# Reading a nanobody interface with a HicB-like antitoxin

Our target is a bacterial protein containing a HicB-like antitoxin domain.

Target sequence: MKYEMIIYWSEDDQAFIVEVPDLPGCISDGATYEEAVRNAQEAMAAWIEVARELGREIPQPTTRLLSA

Starting nanobody, numbered sequentially along the chain: EVQLVESGGGVVQPGGSLRLSCAASGFGNGRRVMYWYRQAAGIERELIASIIGRDAEMYVDSVKGRFTISRDNSENTMYLQMNSLRAEDTGLYYCAARILAFIEGRRAEKYWGQGTLVTVSS

This is the structural model for those sequences.
Amino acid sequence: MKYEMIIYWSEDDQAFIVEVPDLPGCISDGATYEEAVRNAQEAMAAWIEVARELGREIPQPTTRLLSA
Amino acid sequence: EVQLVESGGGVVQPGGSLRLSCAASGFGNGRRVMYWYRQAAGIERELIASIIGRDAEMYVDSVKGRFTISRDNSENTMYLQMNSLRAEDTGLYYCAARILAFIEGRRAEKYWGQGTLVTVSS
């Protein structure tokens, strides 16, 4: 899976939040960066599984170019 | 041992509401995907709603806007609020869950409840 993740600290949740912009509503968290990323990967896999079972199209990952 | 127990089913008139509950035990503190399925007589089980990770809620089109899935963090309990019920919503409603972890390089198995009956009749 090649979806972008946006990771930030939430003072309200006292946790790192991971948002996956290309998968609407796919948000996870963790106490550390590593845990937050691991949880996000599992959440993305589950999001895609459910979307497929409901007959939904799977959004394509946004391609980001770092050099040209 | 992991257990899921559904409750809240019953008989209701069209246009009415029911709230289903799914009590989960034995999952520990790990994150999980929670699902509601339903099965009408003579038809295969159909996924109708799911809550994934923290906040992702998905619904089959036929229930979107009428059903709401939610979760009580303190009780490991999932709910399905069913409003504007129709005759076609009649069926056996199952709770299911999967732990969000890879176990030995594989996704954890899905666990199932025994179901709670919803009958929508005039």

None of these binders has been made or assayed, so every structure and outcome is a computed prediction.

## Around the target's Val50 and Ile27

Our first trial makes the binder edits Val33Asp and Ser50Tyr, and gives a far poorer predicted binder. In the starting design, the binder's Val33 grazes the target's Ala46 and Val50, and the binder's Ser50 rests against that same valine. The variant has no reliable docked position. A charge and a bulky ring may both be awkward against this nonpolar helix face, but we cannot separate their effects. The start remains the current lead.

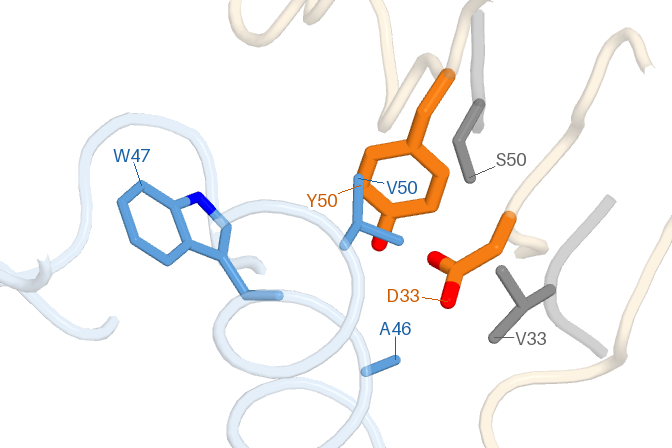
Ser50Tyr and Val33Asp appear with old side chains in gray, new ones in orange, and the target's Ala46, Trp47 and Val50 in blue. These views use one predicted model apiece and draw its polar contacts as dashes; the text counts only contacts that most of the models share.

Trial 2 pairs Met58Trp with Lys110Tyr, and comes out about level by the score. In CDR2, Met58 lies against the target's Trp47, Val50, Ala51 and Leu54, while Lys110 in CDR3 forms a salt bridge with the target's Glu53. The variant docks differently, its tryptophan meeting the target's Pro24 and Gly25, its tyrosine the target's Ala46 and Val50. Notice that similar outcomes can hide different arrangements. Neither edit is kept.

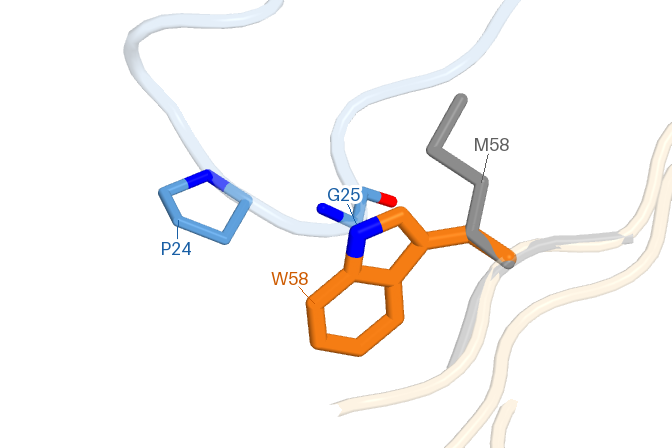
Met58Trp is shown by the target's Pro24 and Gly25, with the old binder overlaid on the new pose.

With Gly53Lys and Arg54Lys in trial 3, the modelled interface deteriorates sharply. The binder's Gly53 only brushes the target's Ile27. Its neighbour Arg54 leans on that isoleucine, hydrogen bonds to it backbone to backbone, and pairs with the target's Asp13. The variant cannot be placed with confidence. Since lysine preserves the charge at 54, crowding or lost flexibility at 53 is a plausible cause, though unproven.

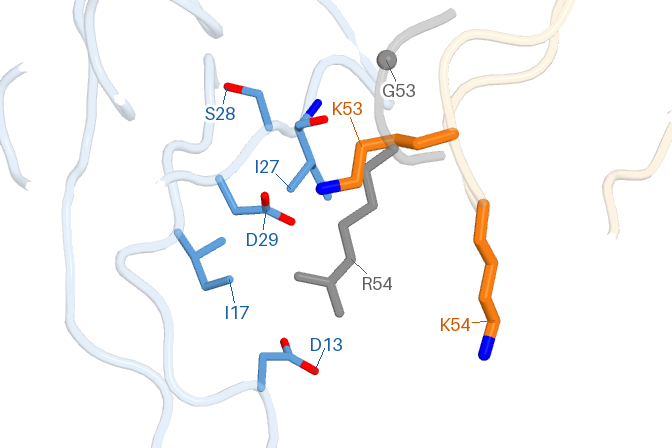
Arg54Lys and Gly53Lys are overlaid on the earlier pose, beside the target's Asp13, Ile17, Ile27, Ser28 and Asp29.

Trial 4, Tyr35Phe with Arg54Gln, is expected to reduce affinity. In CDR1, Tyr35 hydrogen bonds to the target's Glu49 and sits against its Val50. Phenylalanine lacks the hydroxyl for that bond and only skims the valine. The neutral glutamine gives up the salt bridge to the target's Asp13 and just reaches its Ile27 and Asp29. Either loss could contribute.

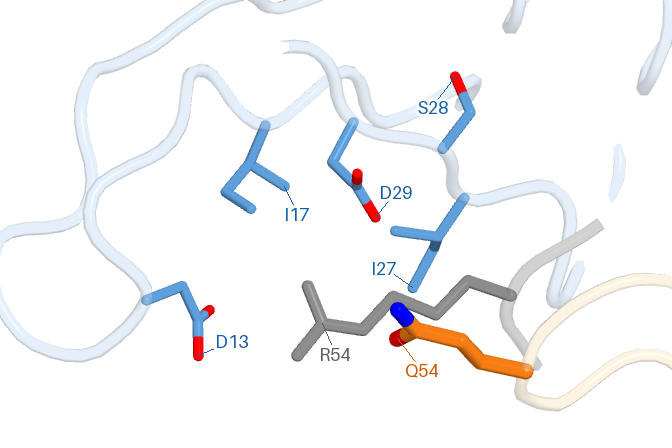
Arg54Gln is drawn with the target's Asp13, Ile17, Ile27, Ser28 and Asp29.

In trial 5, Ser50Thr and Ala101Arg leave predicted affinity about the same. Threonine contacts the target's Val50 as serine does, so an extra methyl group seems to fit. In CDR3, Ala101 grazes the target's Glu42, and arginine adds only a light touch on the target's Asn39. Meanwhile the binder's Met58 loses contact with the target's Ala51. We keep the current lead.

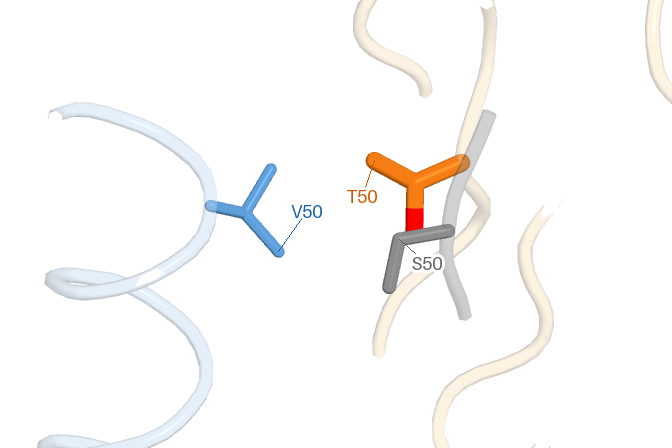
Ser50Thr in the binder is shown beside the target's Val50.

Trial 6 brings Arg54Leu and Leu100Ile, and the variant is a comparable predicted binder. At binder position 100, isoleucine rests on the target's Glu42 just as leucine does. At 54, the arginine's links to the target's Asp13 and Ile27 disappear, and leucine finds no lasting partner. The contacts do not explain why this costs so little, but Arg54 is evidently replaceable in this setting. Neither edit goes forward.

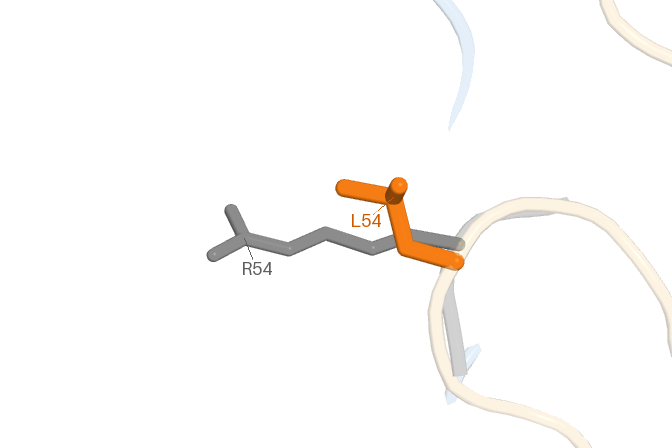
Arg54Leu is shown with the old binder overlaid on the new pose and no target residue near enough to draw.

## The helix face and the target's Glu49

Ile52Tyr and Arg98His make up trial 7, which is far inferior by the score. The binder's Ile52 nestles among the target's Ala46, Trp47 and Val50, and the binder's Arg98 forms a salt bridge with the target's Glu49. No convincing complex emerges for the variant. Tyrosine may be too large for that patch, while histidine, shorter and mostly uncharged, is probably a weak substitute for arginine.

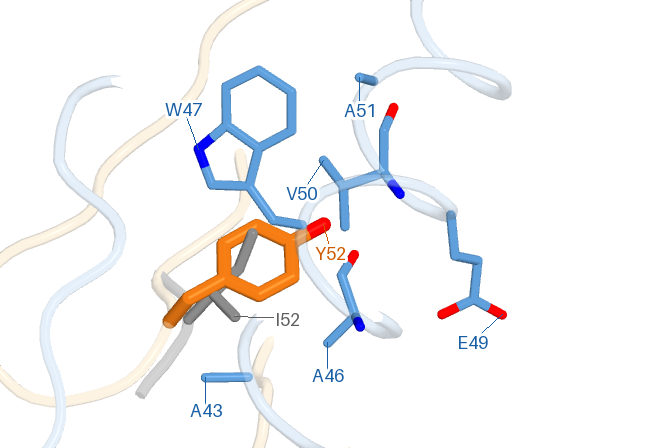
Ile52Tyr is overlaid on the earlier pose, among the target's Ala43, Ala46, Trp47, Glu49, Val50 and Ala51.

Trial 8 combines Ser50Leu with Arg107Val, and is expected to reduce affinity greatly. It replaces the small serine facing the target's Val50 and removes a CDR3 salt bridge to the target's Glu49, and the docking becomes uncertain. Think back over binder position 50: threonine is tolerated, whereas tyrosine and leucine both accompany large setbacks. That suggests limited room, although each comes with a second edit.

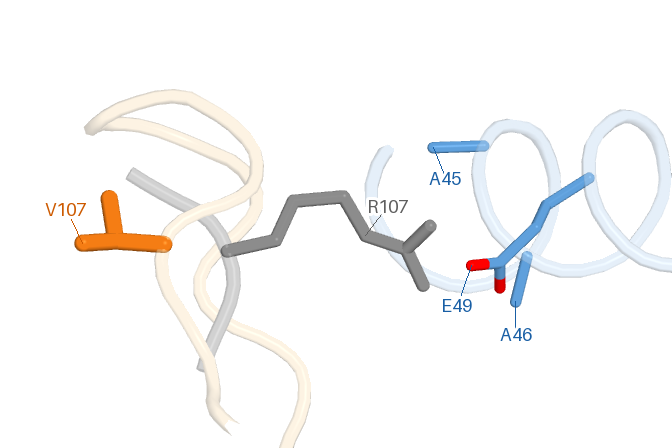
Arg107Val is overlaid on the earlier pose, near the target's Ala45, Ala46 and Glu49.

In trial 9, with Val33Trp and Tyr59Phe, the modelled interface deteriorates severely. Again there is no dependable pose to inspect. The binder's Tyr59 reaches the target's Arg56 through a backbone hydrogen bond, which phenylalanine should also be able to make. Suspicion therefore falls on the tryptophan, which may not fit where valine lightly meets the target's Ala46 and Val50.

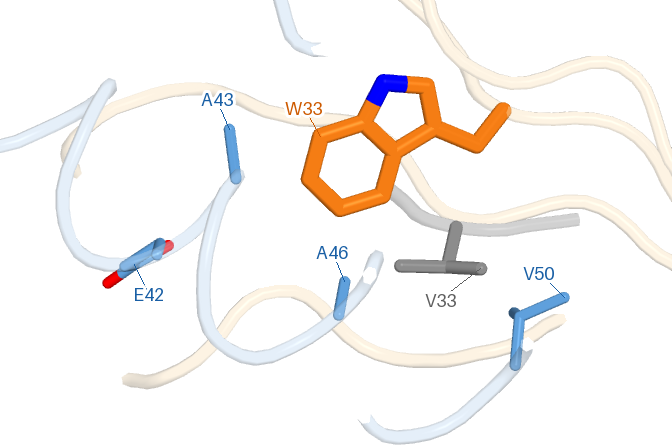
Val33Trp is drawn with the target's Glu42, Ala43, Ala46 and Val50.

## The target's Asp29 strand and Glu42

Trial 10 introduces Arg31Tyr and Arg107Lys, with little change in expected affinity. In CDR1, Arg31 forms a salt bridge with the target's Asp29. Tyrosine hydrogen bonds to that aspartate instead and lies against the adjacent Ser28. The binder's Lys107, despite its charge, does not hold the arginine's bridge to the target's Glu49. The tyrosine may compensate, or that bridge may matter little. The start is still our current lead.

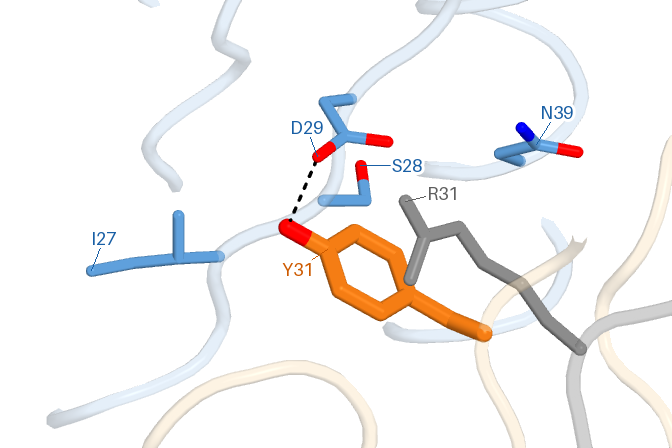
Arg31Tyr appears beside the target's Ile27, Ser28, Asp29 and Asn39.

Asp55Gly and Phe102Thr, in trial 11, give a better predicted binder. Binder position 55 brushes the target's Gly25 and Ile27 both before and after. The binder's Phe102 rests on the target's Glu42 and makes a backbone hydrogen bond to it, whereas threonine only grazes the target's Arg38 and Glu42. The binder's Tyr35 also slips off the target's Val50.

So the contacts do not account for the gain. Perhaps glycine eases the CDR2 turn, or it helps to remove a negative charge near an acidic surface. We carry both edits forward as the current lead.

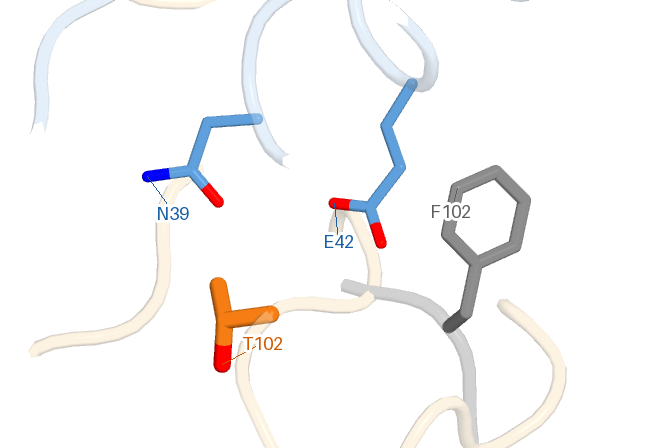
Phe102Thr is shown by the target's Asn39 and Glu42, with the old binder overlaid on the new pose.

Trial 12 applies Arg54Tyr and Thr102Lys, and the result is markedly inferior by the score. In the current lead, Arg54 pairs with the target's Asp13 and Asp29. Tyrosine lies along the target's Ser28, Asp29 and Asn39, hydrogen bonding to the asparagine, but cannot form salt bridges. The new lysine puts a positive charge near the target's Arg38, and the binder's Ala56 loses its backbone hydrogen bond with the target's Gly25. Lost attraction and added repulsion could both be at work.

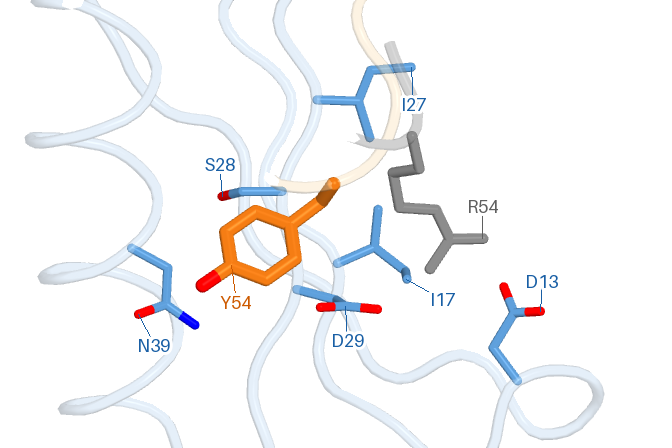
Arg54Tyr is drawn with the target's Asp13, Ile17, Ile27, Ser28, Asp29 and Asn39.

Trial 13 takes Arg54Tyr with Thr102Val, and is also a much poorer predicted binder. Valine merely skims the target's Asn39, so repulsion at 102 cannot explain both trials. Tyrosine now covers the target's Ile27, Ser28 and Asp29, hydrogen bonding to the aspartate. The binder's Ala56 again loses its backbone bond, and its Ile52 parts from the target's Ala46. The shared tyrosine may displace CDR2, but remember that both variants also give up Thr102.

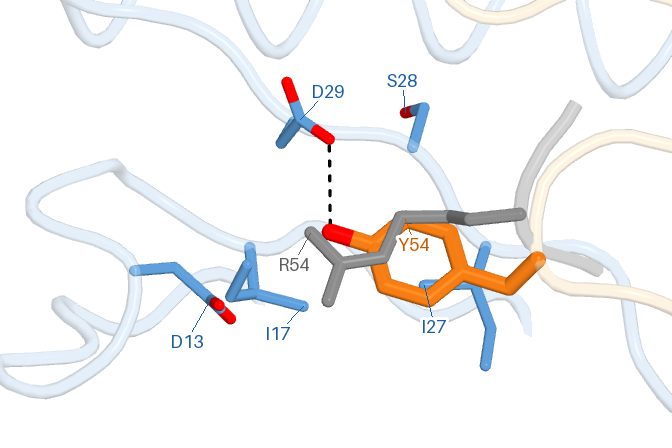
Arg54Tyr appears here with the target's Asp13, Ile17, Ile27, Ser28 and Asp29.

## Along the binder's three loops

With Gly30Ser and Ile103Val in trial 14, the modelled interface improves. Neither position, one in CDR1 and one in CDR3, has a persistent contact with the target before or after, so the contacts offer no explanation. An indirect effect on loop shape is possible, since serine is less flexible than glycine. Both edits join the current lead.

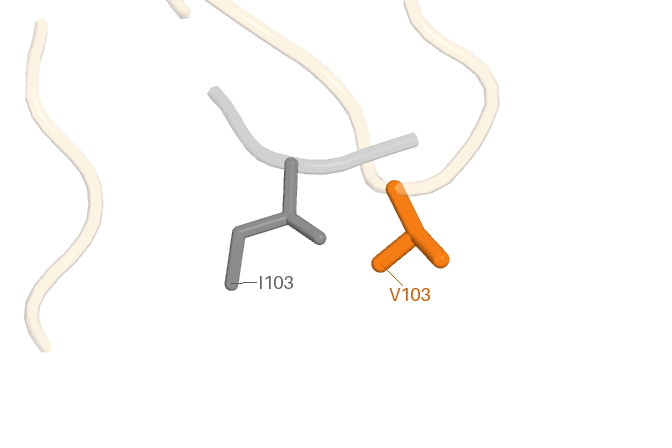
Ile103Val is shown with the old binder overlaid on the new pose and no target residue within drawing range.

Trial 15, Met34Glu with Tyr59Gln, is expected to enhance affinity. Binder position 34 has no regular target partner in either form, and glutamine keeps the backbone hydrogen bond to the target's Arg56. The differences lie elsewhere in the binder. Arg31 gains a hydrogen bond to the backbone of the target's Asp29, Ile52 reaches the target's Ala43, and Leu100 settles against the target's Glu42. The binder's Lys64 is also no longer close to the like charge of the target's Arg56. This looks like a subtle reseating, which we cannot assign to either edit alone. The pair is kept.

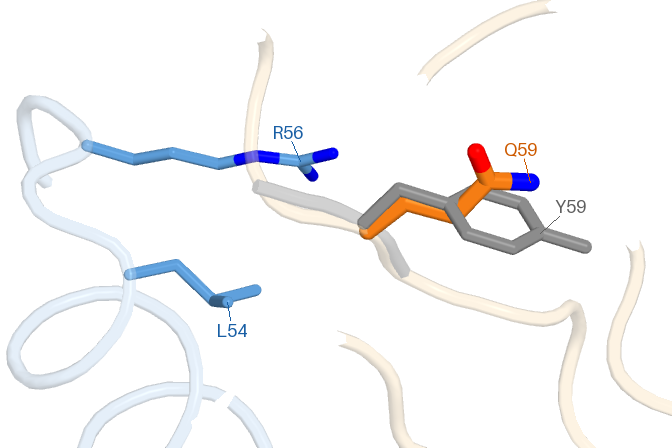
Tyr59Gln is drawn beside the target's Leu54 and Arg56.

Arg31Pro and Ala101Pro, in trial 16, yield a far poorer predicted binder. The current lead's Arg31 holds the target's Asp29 by both side chain and backbone, and leans on the target's Asn39. Proline keeps none of this. Binder position 101 still grazes the target's Glu42, but the binder's Leu100 loses its packing there, and both it and the binder's Ile52 leave the target's Ala43. Besides removing a charge, the rigid prolines may distort their loops.

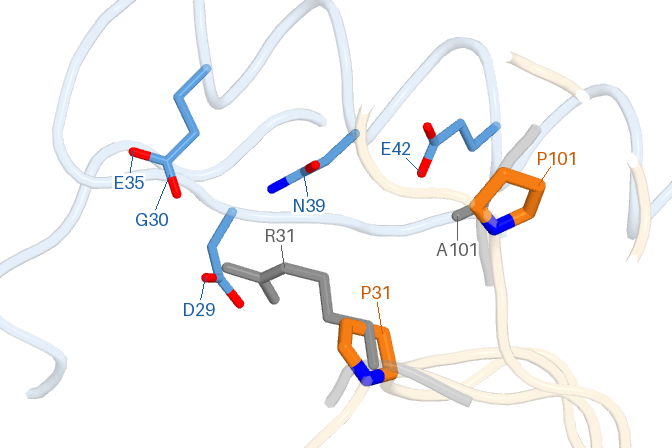
Arg31Pro and Ala101Pro appear with the target's Asp29, Gly30, Glu35, Asn39 and Glu42.

Trial 17 makes Ile52Met and Arg54Gln, and is expected to reduce affinity substantially. The binder's Ile52 sits among the target's Ala43, Ala46, Trp47 and Val50, while Arg54 lies along the target's strand and pairs with its Asp13 and Asp29. The variant finds no trustworthy placement. Exchanging a compact, branched side chain for a flexible one while removing a charge may loosen the hold on helix and strand together. Neither edit is kept.

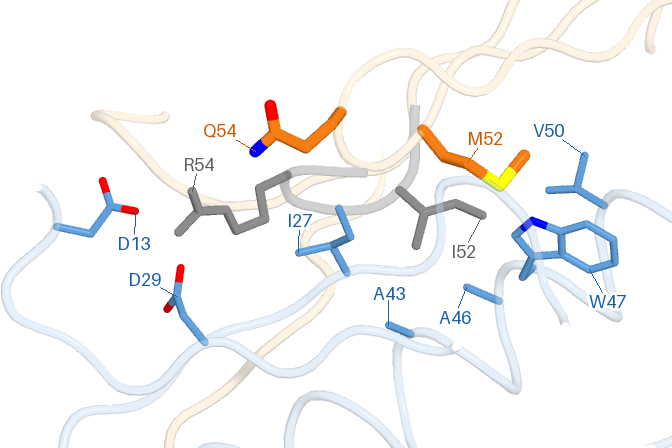
Ile52Met and Arg54Gln are drawn with the target's Asp13, Ile27, Asp29, Ala43, Ala46, Trp47 and Val50.

## The interface as a whole

The best design in this series comes from trial 15, and carries Gly30Ser, Met34Glu, Asp55Gly, Tyr59Gln, Phe102Thr and Ile103Val. It is far superior to the start by the score, and its interface is modelled with confidence.

Final sequence: EVQLVESGGGVVQPGGSLRLSCAASGFGNSRRVEYWYRQAAGIERELIASIIGRGAEMQVDSVKGRFTISRDNSENTMYLQMNSLRAEDTGLYYCAARILATVEGRRAEKYWGQGTLVTVSS

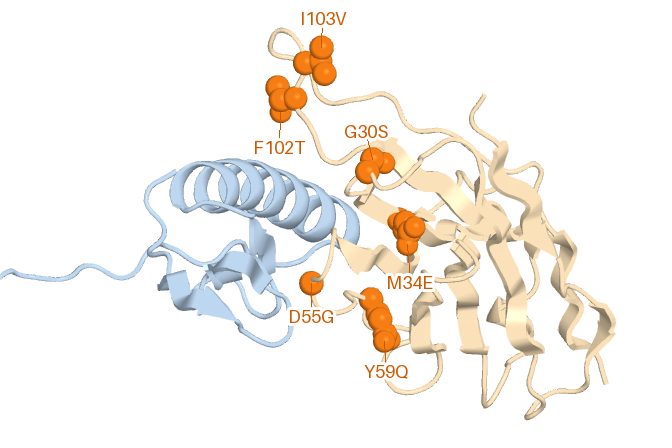
The final complex shows the target in pale blue and the binder in pale orange, with side chains that differ from the start as orange spheres.

So what does this target want? The predictions favor a snug nonpolar centre. The binder's Ile52 and Met58, helped by its framework Leu47, cover the target's helix face from Ala43 to Leu54, with a small serine or threonine at binder position 50.

Around that centre, they favor positive charges and hydrogen bond donors facing acidic residues. On the binder, Arg31 and Arg54 meet the target's Asp29, with Arg54 also reaching its Asp13. The binder's Arg98 and Arg107 meet the target's Glu49, its Tyr37 the target's Glu53, and its Thr102, alongside Leu100, the target's Glu42. Backbone hydrogen bonds tie binder positions 56 and 59 to the target's Gly25 and Arg56. The arginines at 31, 54 and 107 are each replaced in one variant with little predicted cost, so treat them as preferences.

As for what to avoid in the binder, the predictions point away from bulk at 33, 50 and 52, charge at 33 or 53, tyrosine or glutamine at 54, prolines at 31 and 101, and a positive side chain beside the target's Arg38. Because the edits always come in pairs, each of those cautions remains an inference.